The target is a response regulator receiver domain-containing protein from Maribacter.

Target sequence: MDNNIKVCVIDDDEVFQYTIFHTLQAHKTVDRIISFTDGAEAMTFFKENKDNHSILPDIIFLDVNMPVMDGYKFMDEYIDLIPKITKNITIYILSSSVDLVDFEKTKKIKEVTDYIIKPIRDTQLTKILAEL

Starting nanobody, numbered sequentially along the chain: QVQLQESGGGLVQAGGSLRLSCAASGTINSDSSMGWYRQAPGKERELVASITGDGKLKYADSVKGRFTISRDNAKNTVYLQMNSLKPEDTAVYYCAVLQEVPGGTRALRVYWGQGTQVTVSS

Computed backbone of the complex, before any changes:
Amino acid sequence: MDNNIKVCVIDDDEVFQYTIFHTLQAHKTVDRIISFTDGAEAMTFFKENKDNHSILPDIIFLDVNMPVMDGYKFMDEYIDLIPKITKNITIYILSSSVDLVDFEKTKKIKEVTDYIIKPIRDTQLTKILAEL
Amino acid sequence: QVQLQESGGGLVQAGGSLRLSCAASGTINSDSSMGWYRQAPGKERELVASITGDGKLKYADSVKGRFTISRDNAKNTVYLQMNSLKPEDTAVYYCAVLQEVPGGTRALRVYWGQGTQVTVSS
């Protein structure tokens, strides 16, 4: 059984980061969790590791509402980086509220798998991880 | 199941006003997000205005100060007051509602109306 899923969480919300870290740690399929509370730091990480398959995550949970570099600005830069990344990485967008504009905007980003309202339930997370 | 019906469109001269209404049938969550989009011939559908369940408003830059969105949760209705209309406002206007699907999955679904034509003549 593959117990090697690497998860990246990009979200400036400290409570969410704490909660999802401990929820993810309970999943036996999760090998590594890397967290960023700053989208610009996360972007630097991907640029520096774009050809390092063993360090790159399998999945990103990306908050849409962050200071400095929001999730949409992150995706704009990330899309330009994709041709240089040697690994297929699944991306979910996170939001704290039901917002029609954010939802419709996210649906136009073909590289995003889905849009999730926080908090992520354990059953959602189990399903997402099983589909990787 | 949510069904949306727009009304209040029509032909109006530039500088005039129209009020669009969108009535929703079925169960509408208090935390739903409602809005208006429009599509002119040959153009992509674009945001006009939106309102969230807790009252957060967004407007397209092209309509700020002229258009006002509001909602009446008791009537499951969202409104768009359009003042100082210009020929470039000519489009089909669509109502939309975003909310969680029942059943505890946290899945979101957007529901769209069939649209109402607004034509602004010079």
């Amino acid at each position: 059984m593959d117990n090697n899923i690497k998860v990246c969480v990009i979200d400036d919300d400290e409570v969410f980061q704490y909660t999802i870290f401990h929820t993810l740690q309970a999943h036996k399929t999760v090998d590594r969790i890397i967290s960023f509370t700053d989208g610009a730091e996360a972007m630097t990480f991907f640029k520096e590791n774009k050809d390092n398959h063993s360090i790159l995550p399998d999945i990103i949970f990306l908050d849409v509402n962050m200071p400095v570099m929001d999730g949409y600005k992150f995706m704009d830069e990330y899309i330009d980086l994709i041709p240089k990344i040697t690994k297929n990485i699944t991306i979910y967008i996170l939001s704290s509220s039901v917002d029609l504009v954010d939802f419709e905007k996210t649906k136009k980003i073909k590289e995003v798998t889905d849009y999730i309202i926080k908090p992520i339930r354990d059953t959602q997370l189990t399903k997402i991880l099983a589909e990787l | 199941q949510v069904q949306l019906q727009e009304s209040g469109g029509g032909l109006v001269q530039a500088g005039g006003s129209l009020r669009l209404s969108c009535a929703a049938s079925g169960t509408i969550n208090s935390d739903s997000s409602m809005g208006w989009y429009r599509q002119a011939p040959g153009k992509e559908r674009e945001l006009v205005a939106s309102i969230t369940g807790d009252g957060k408003l967004k407007y397209a830059d092209s309509v700020k100060g002229r258009f006002t969105i509001s909602r009446d949760n008791a009537k499951n209705t969202v409104y768009l007051q359009m003042n100082s209309l210009k020929p470039e406002d000519t489009a089909v206007y669509y109502c939309a509602v975003l909310q969680e699907v029942p059943g505890g999955t946290r899945a979101l679904r957007v529901y769209w109306g069939q649209g109402t034509q607004v034509t602004v003549s010079s």

All structures and outcomes here are computer predictions, judged at the interface, and none has been measured.

## Round 1: Leu98 to Tyr

Changing the binder's Leu98 to Tyr makes predicted binding much weaker than in the parent, the best design so far. This CDR3 leucine nestles against the target's Val98, Asp99, Leu100 and Phe103. The variant cannot be placed reliably, perhaps because a rigid ring with a polar tip fits this mostly hydrophobic spot poorly.

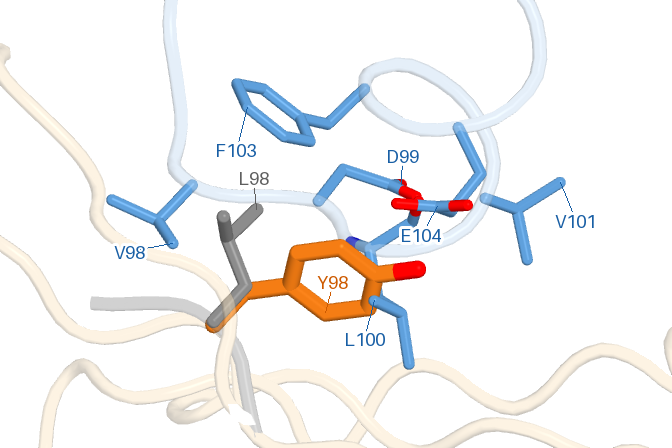
Leu98 to Tyr overlaid on the parent's pose, with the old side chain gray, the new one orange and target residues, including Val98, Leu100 and Phe103, blue. Each close-up shows one of several predicted models, with close polar atoms joined by dashes; a bond that most other predictions lack is treated as absent in the text.

## Round 2: Met34 to Ile, Leu108 to His

Met34 to Ile in CDR1, with Leu108 to His in CDR3, scores far below the parent. Met34 only grazes the target's Leu100, while Leu108 covers its Phe103, Tyr115 and Ile117. No dependable binding mode emerges. A polar histidine on that greasy patch is a plausible cause, although Ile34 could also contribute.

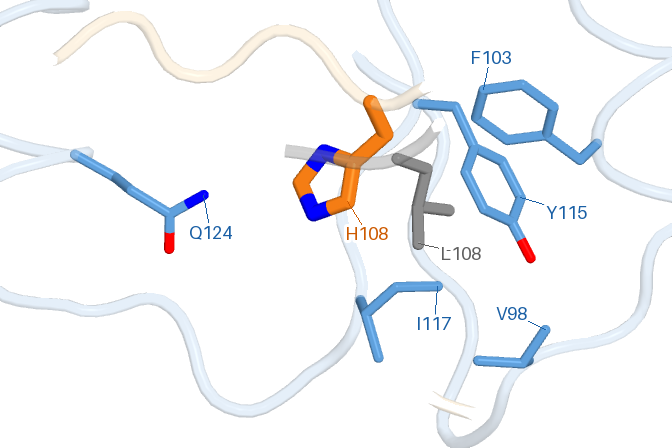
Leu108 to His, with the target's Val98, Phe103, Tyr115 and Ile117.

## Round 3: Ser33 to Tyr, Val110 to Leu

Together, Ser33 to Tyr and Val110 to Leu are expected to reduce affinity sharply. Ser33 in CDR1 sits against the target's Val98, Asp99 and Leu100 and hydrogen-bonds to the Leu100 backbone. Val110 in CDR3 touches the target's Phe103. The variant's placement is uncertain, and crowding by tyrosine is a reasonable guess that this pair cannot confirm.

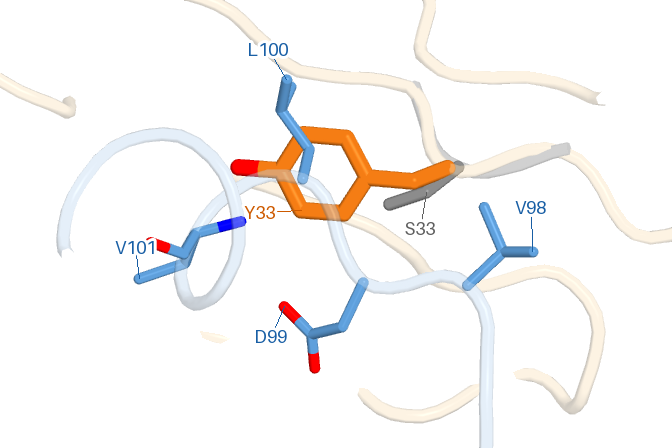
Ser33 to Tyr overlaid on the parent's pose, beside the target's Val98, Asp99 and Leu100.

## Round 4: Asn29 to Phe, Arg106 to Gly

With Asn29 to Phe and Arg106 to Gly, predicted binding is essentially unchanged. CDR1 position 29 makes no consistent contact either way. Arg106 in CDR3 hydrogen-bonds to the target's Ile117 backbone and lies along Ile117, Arg121 and Gln124, whereas glycine only skims the surface.

Elsewhere, the binder's Tyr37 gains a hydrogen bond to the target's Glu104, and Leu47 and Ser50 reach its Leu100. Ser33 loses its hydrogen bond and Lys58 its salt bridge to the target's Asp102. These shifts, plus relief of repulsion from Arg121, may cancel out. The parent stays.

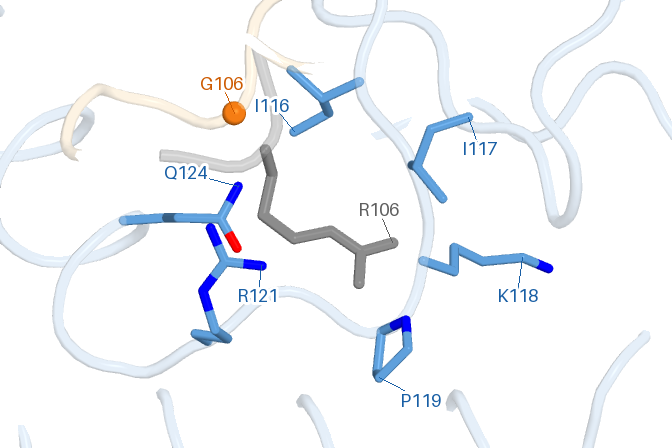
Arg106 to Gly, with the target's Ile117, Arg121 and Gln124.

## Round 5: Glu100 to Val

Substituting the binder's Glu100 to Val improves predicted binding, and this becomes the parent. The CDR3 glutamate has no lasting partner, but valine rests on the target's Ile117, probably extending the hydrophobic interface. Tyr37, Leu47 and Ser50 gain the same contacts as in round 4. The gain comes despite Lys58 losing its salt bridges to the target's Asp99 and Asp102, and Ala96 leaving the target's Leu100.

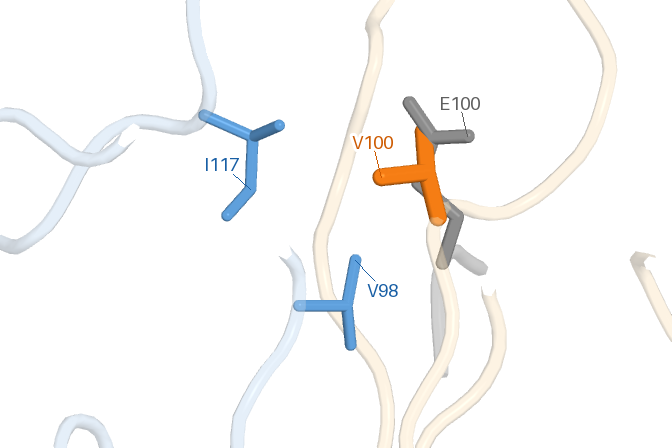
Glu100 to Val, with the target's Val98 and Ile117.

## Round 6: Ser33 to Asn, Leu98 to Gln

Predicted binding is much weaker with Ser33 to Asn and Leu98 to Gln. In the parent, both residues touch the target's Val98 and Leu100, and the variant has no trustworthy docked position. Asparagine may be too large for the serine's niche, and glutamine too polar for the leucine's. Either could be responsible.

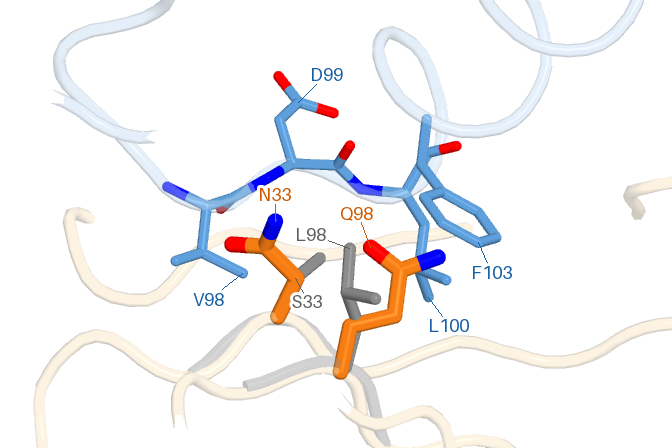
Ser33 to Asn and Leu98 to Gln overlaid on the parent's pose, near the target's Val98, Leu100 and Phe103.

## Round 7: Thr52 to Asn, Thr105 to Leu

Thr52 to Asn with Thr105 to Leu scores above the parent, and both carry forward. In CDR2, Thr52 simply touches the target's Asp99, while the asparagine amide adds a hydrogen bond to it. In CDR3, position 105 goes from brushing the target's Gln124 to hydrogen-bonding with it through the binder's backbone.

Lys58 also regains its Asp99 salt bridge, and the Gly104 backbone bonds to the target's Thr123. Better polar pairing may explain the gain, but the credit cannot be divided.

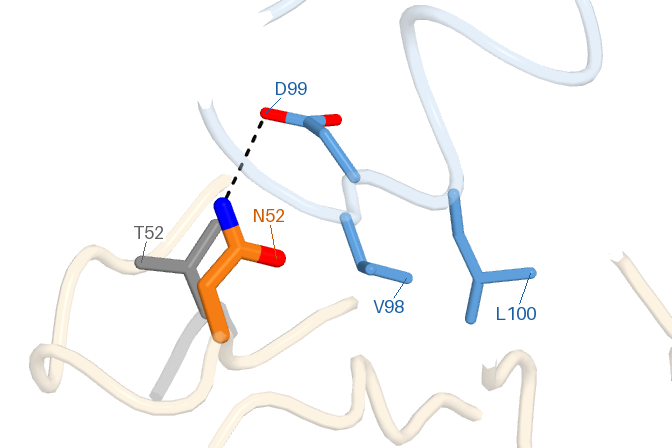
Thr52 to Asn, with the target's Val98, Asp99 and Leu100.

## Round 8: Asn29 to Phe, Val110 to Gln

Combining Asn29 to Phe with Val110 to Gln is expected to enhance affinity, making this the new parent. Position 29 still has no regular target partner, and Gln110 lies against the target's Phe103 as valine does. The contacts do not explain the improvement or show which substitution matters.

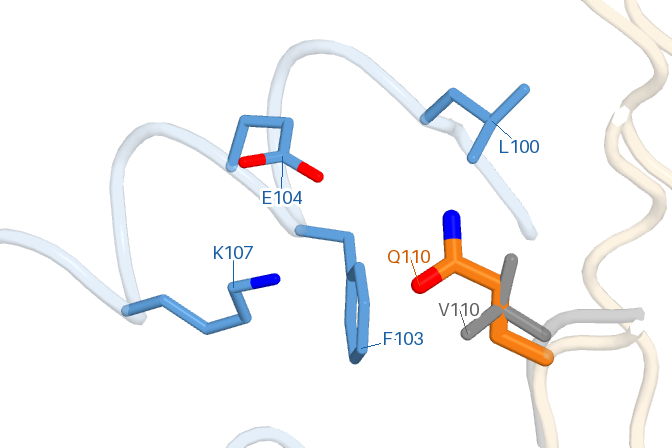
Val110 to Gln, with the target's Phe103, Glu104 and Lys107.

## Round 9: Gly35 to Thr, Leu108 to Tyr

Gly35 to Thr plus Leu108 to Tyr greatly reduces predicted binding. Gly35 in CDR1 lightly touches the target's Leu100, and Leu108 now contacts its Val98, Phe103, Tyr115 and Ile117. The variant's orientation is unresolved. Both substitutions add bulk, so either might obstruct a close fit. As with histidine in round 2, a ring at 108 is suspect but is not tested alone.

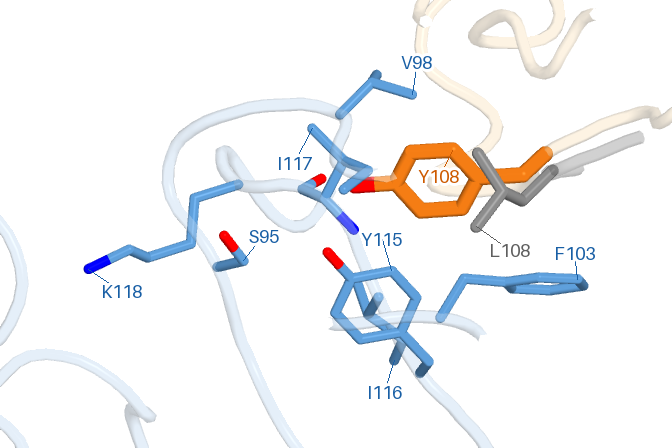
Leu108 to Tyr overlaid on the parent's pose, among the target's Val98, Phe103, Tyr115 and Ile117.

## Round 10: Ser50 to Tyr, Gln110 to Val

The variant with Ser50 to Tyr and Gln110 to Val scores far below the parent. Ser50 in CDR2 abuts the target's Leu100, Gln110 touches its Phe103, and the variant yields no convincing complex. Since earlier parents dock with Val110, a tyrosine crowding Leu100 is the likelier cause.

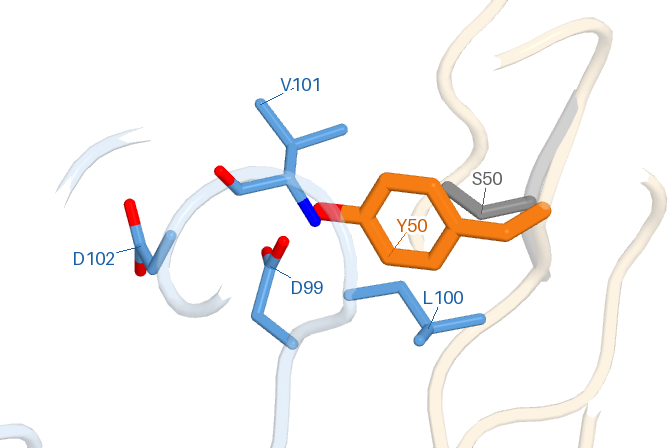
Ser50 to Tyr overlaid on the parent's pose, near the target's Asp99, Leu100 and Val101.

## Round 11: Arg106 to Gly, Gln110 to Leu

Predicted binding is weaker after Arg106 to Gly and Gln110 to Leu. Arg106 now hydrogen-bonds to the target's backbone at Ile117, Lys118 and Pro119. Glycine gives this up, keeping only faint contact with Arg121 and Gln124, and Gly104 loses its bond to the target's Thr123. Leu110 still meets Phe103.

The arginine's network is richer than in round 4, which may be why a variant lacking it suffers here, though Leu110 could share the blame.

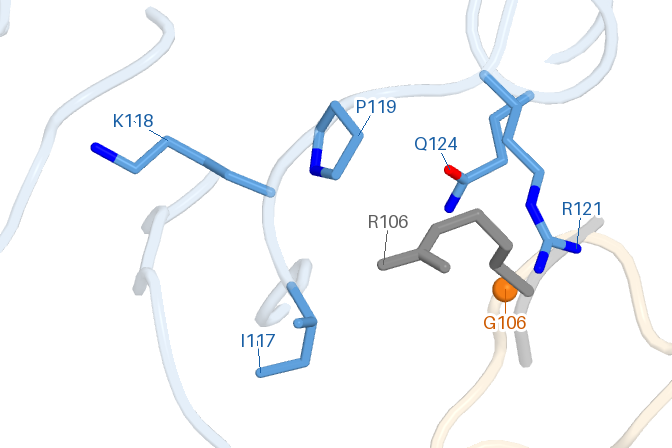
Arg106 to Gly, with the target's Ile117, Lys118, Pro119 and Arg121.

## Round 12: Ser33 to Trp

On its own, Ser33 to Trp is expected to reduce affinity drastically. Serine fits against the target's Val98, Asp99 and Leu100, while the tryptophan variant cannot be docked with any certainty. This points to a tight space at position 33, consistent with rounds 3 and 6.

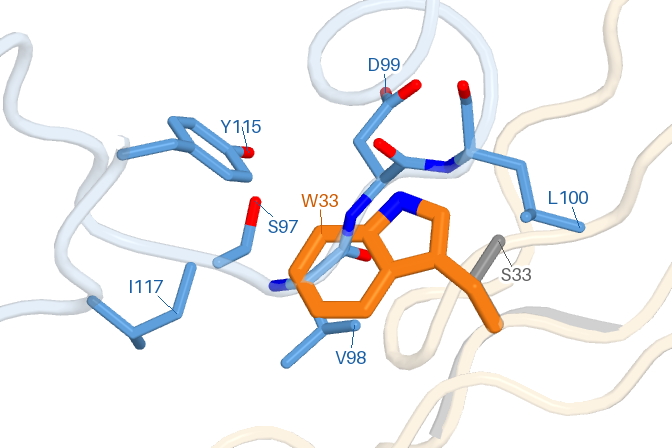
Ser33 to Trp overlaid on the parent's pose, beside the target's Val98, Asp99 and Leu100.

## Round 13: Ser33 to Asp, Arg106 to His

Ser33 to Asp with Arg106 to His leaves predicted binding much weaker. Asp33 keeps serine's contacts and hydrogen bond but puts a negative charge beside the target's Asp99, from which the binder's Asn52 disengages. His106 touches and hydrogen-bonds to the target's Arg121, but lacks arginine's bonds to the target backbone. Charge repulsion and lost anchoring may both contribute.

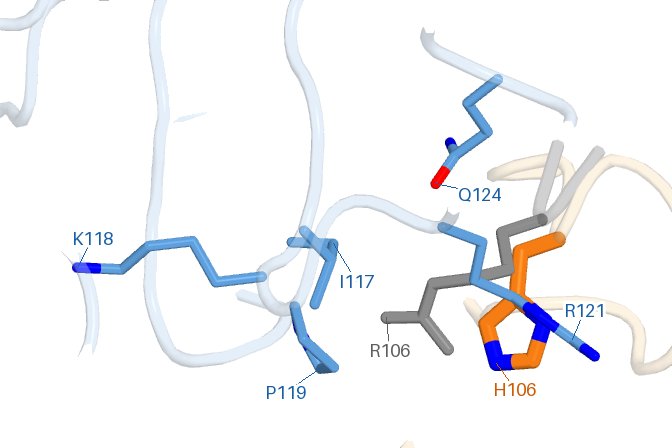
Arg106 to His, with the target's Ile117, Lys118, Pro119 and Arg121.

## Round 14: Ser33 to Ala, Gly104 to Pro

Ser33 to Ala and Gly104 to Pro score about level with the parent, which is retained. Alanine stays against the target's Val98 and Leu100 but loses the hydrogen bond and the Asp99 contact. Pro104 keeps the backbone bond to the target's Thr123 and also leans on it.

Asn52 and Gly53 form new bonds to the target's backbone at Leu100 and Val98 respectively, and Leu105 reaches its Lys127. With this possible compensation, small size at 33 seems to matter more than the hydroxyl.

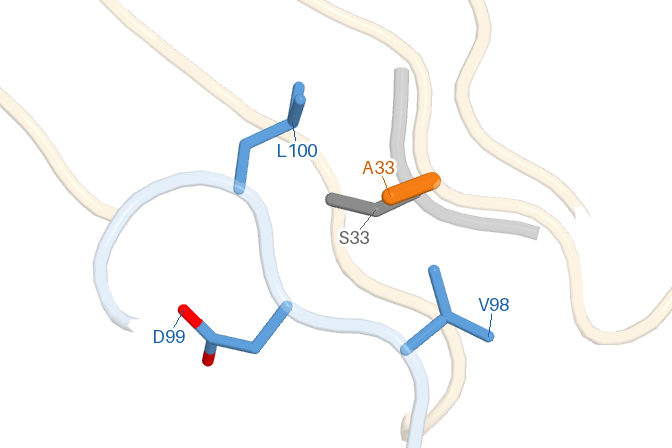
Ser33 to Ala, with the target's Val98, Asp99 and Leu100.

## Round 15: Lys58 to Arg

Lys58 to Arg makes no real difference to predicted binding, so lysine stays. Both residues at this CDR2 position touch the target's Val101 and form a salt bridge with its Asp99. Arginine also reaches Asp102 without evident benefit, perhaps because water competes for such charge pairs.

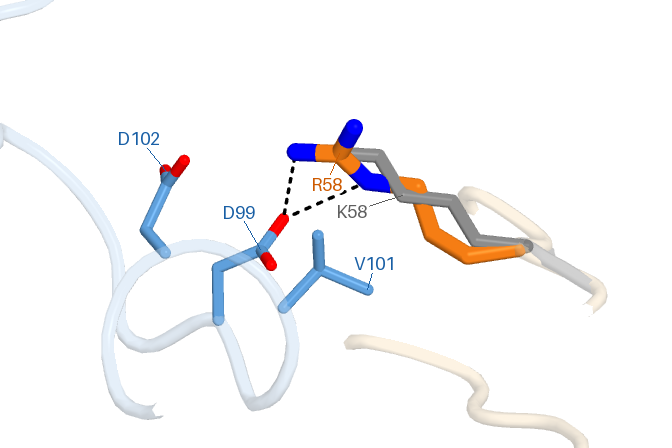
Lys58 to Arg, with the target's Asp99, Val101 and Asp102.

## Round 16: Ser32 to Thr, Arg106 to Leu

With Ser32 to Thr and Arg106 to Leu, predicted binding is greatly reduced. CDR1 position 32 only skirts the target's Val98 before and after. Leucine cannot reproduce arginine's side-chain hydrogen bonds and ends up marginally touching the target's Asp114. Gly104 loses its Thr123 bond, while Asp31 picks up the target's Val98 and Leu105 its Lys127. A displaced CDR3 tip is the likelier explanation, though Thr32 is not tested separately.

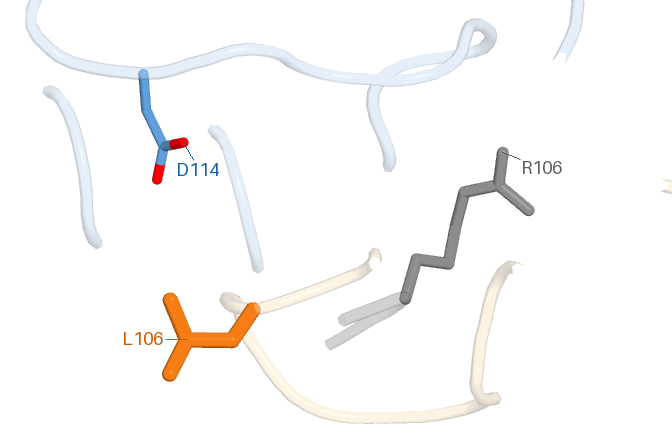
Arg106 to Leu, with the parent overlaid on the new pose and the target's Asp114 drawn.

## What the target wants

The best design comes from round 8 and carries Asn29 to Phe, Thr52 to Asn, Glu100 to Val, Thr105 to Leu and Val110 to Gln. Its predicted binding is much stronger than the starting nanobody's, and its interface is modelled with confidence.

Final sequence: QVQLQESGGGLVQAGGSLRLSCAASGTIFSDSSMGWYRQAPGKERELVASINGDGKLKYADSVKGRFTISRDNAKNTVYLQMNSLKPEDTAVYYCAVLQVVPGGLRALRQYWGQGTQVTVSS

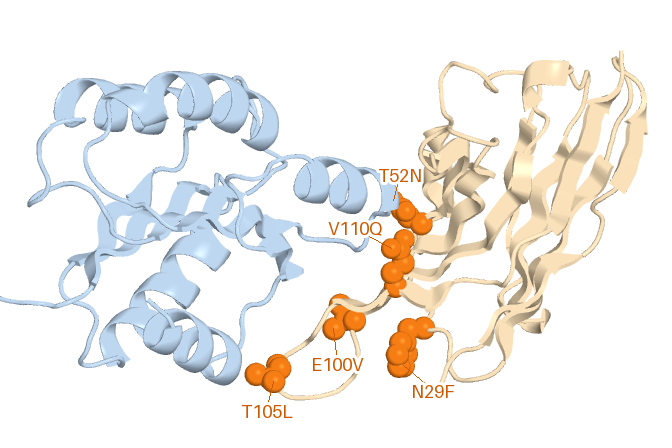
The final complex, with the target pale blue, the binder pale orange and side chains that differ from the start as orange spheres.

The predictions favor aliphatic side chains, the binder's Leu98, Val100 and Leu108, over the target's hydrophobic surface of Val98, Leu100, Phe103, Tyr115 and Ile117. Around the target's Leu100 they favor small residues at binder positions 33 and 50, with framework Leu47 alongside and Tyr37 also bonding to the target's Glu104.

Polar partners complete the modelled fit. The target's Asp99 takes a hydrogen bond from Asn52 and a positive charge from Lys or Arg at 58. The binder's backbone at 104 and 105 meets the target's Thr123 and Gln124, and Arg106 holds the target backbone from Ile117 to Pro119 despite nearby Arg121. Phe29 and Gln110 are favored as a pair, for unclear reasons.

The predictions argue most directly against tryptophan at 33 and tyrosine at 98. Paired substitutions also caution against bulk at 35 or 50, rings at 108, polar residues at 98, an acid next to the target's Asp99, and removing Arg106 once its backbone network has formed.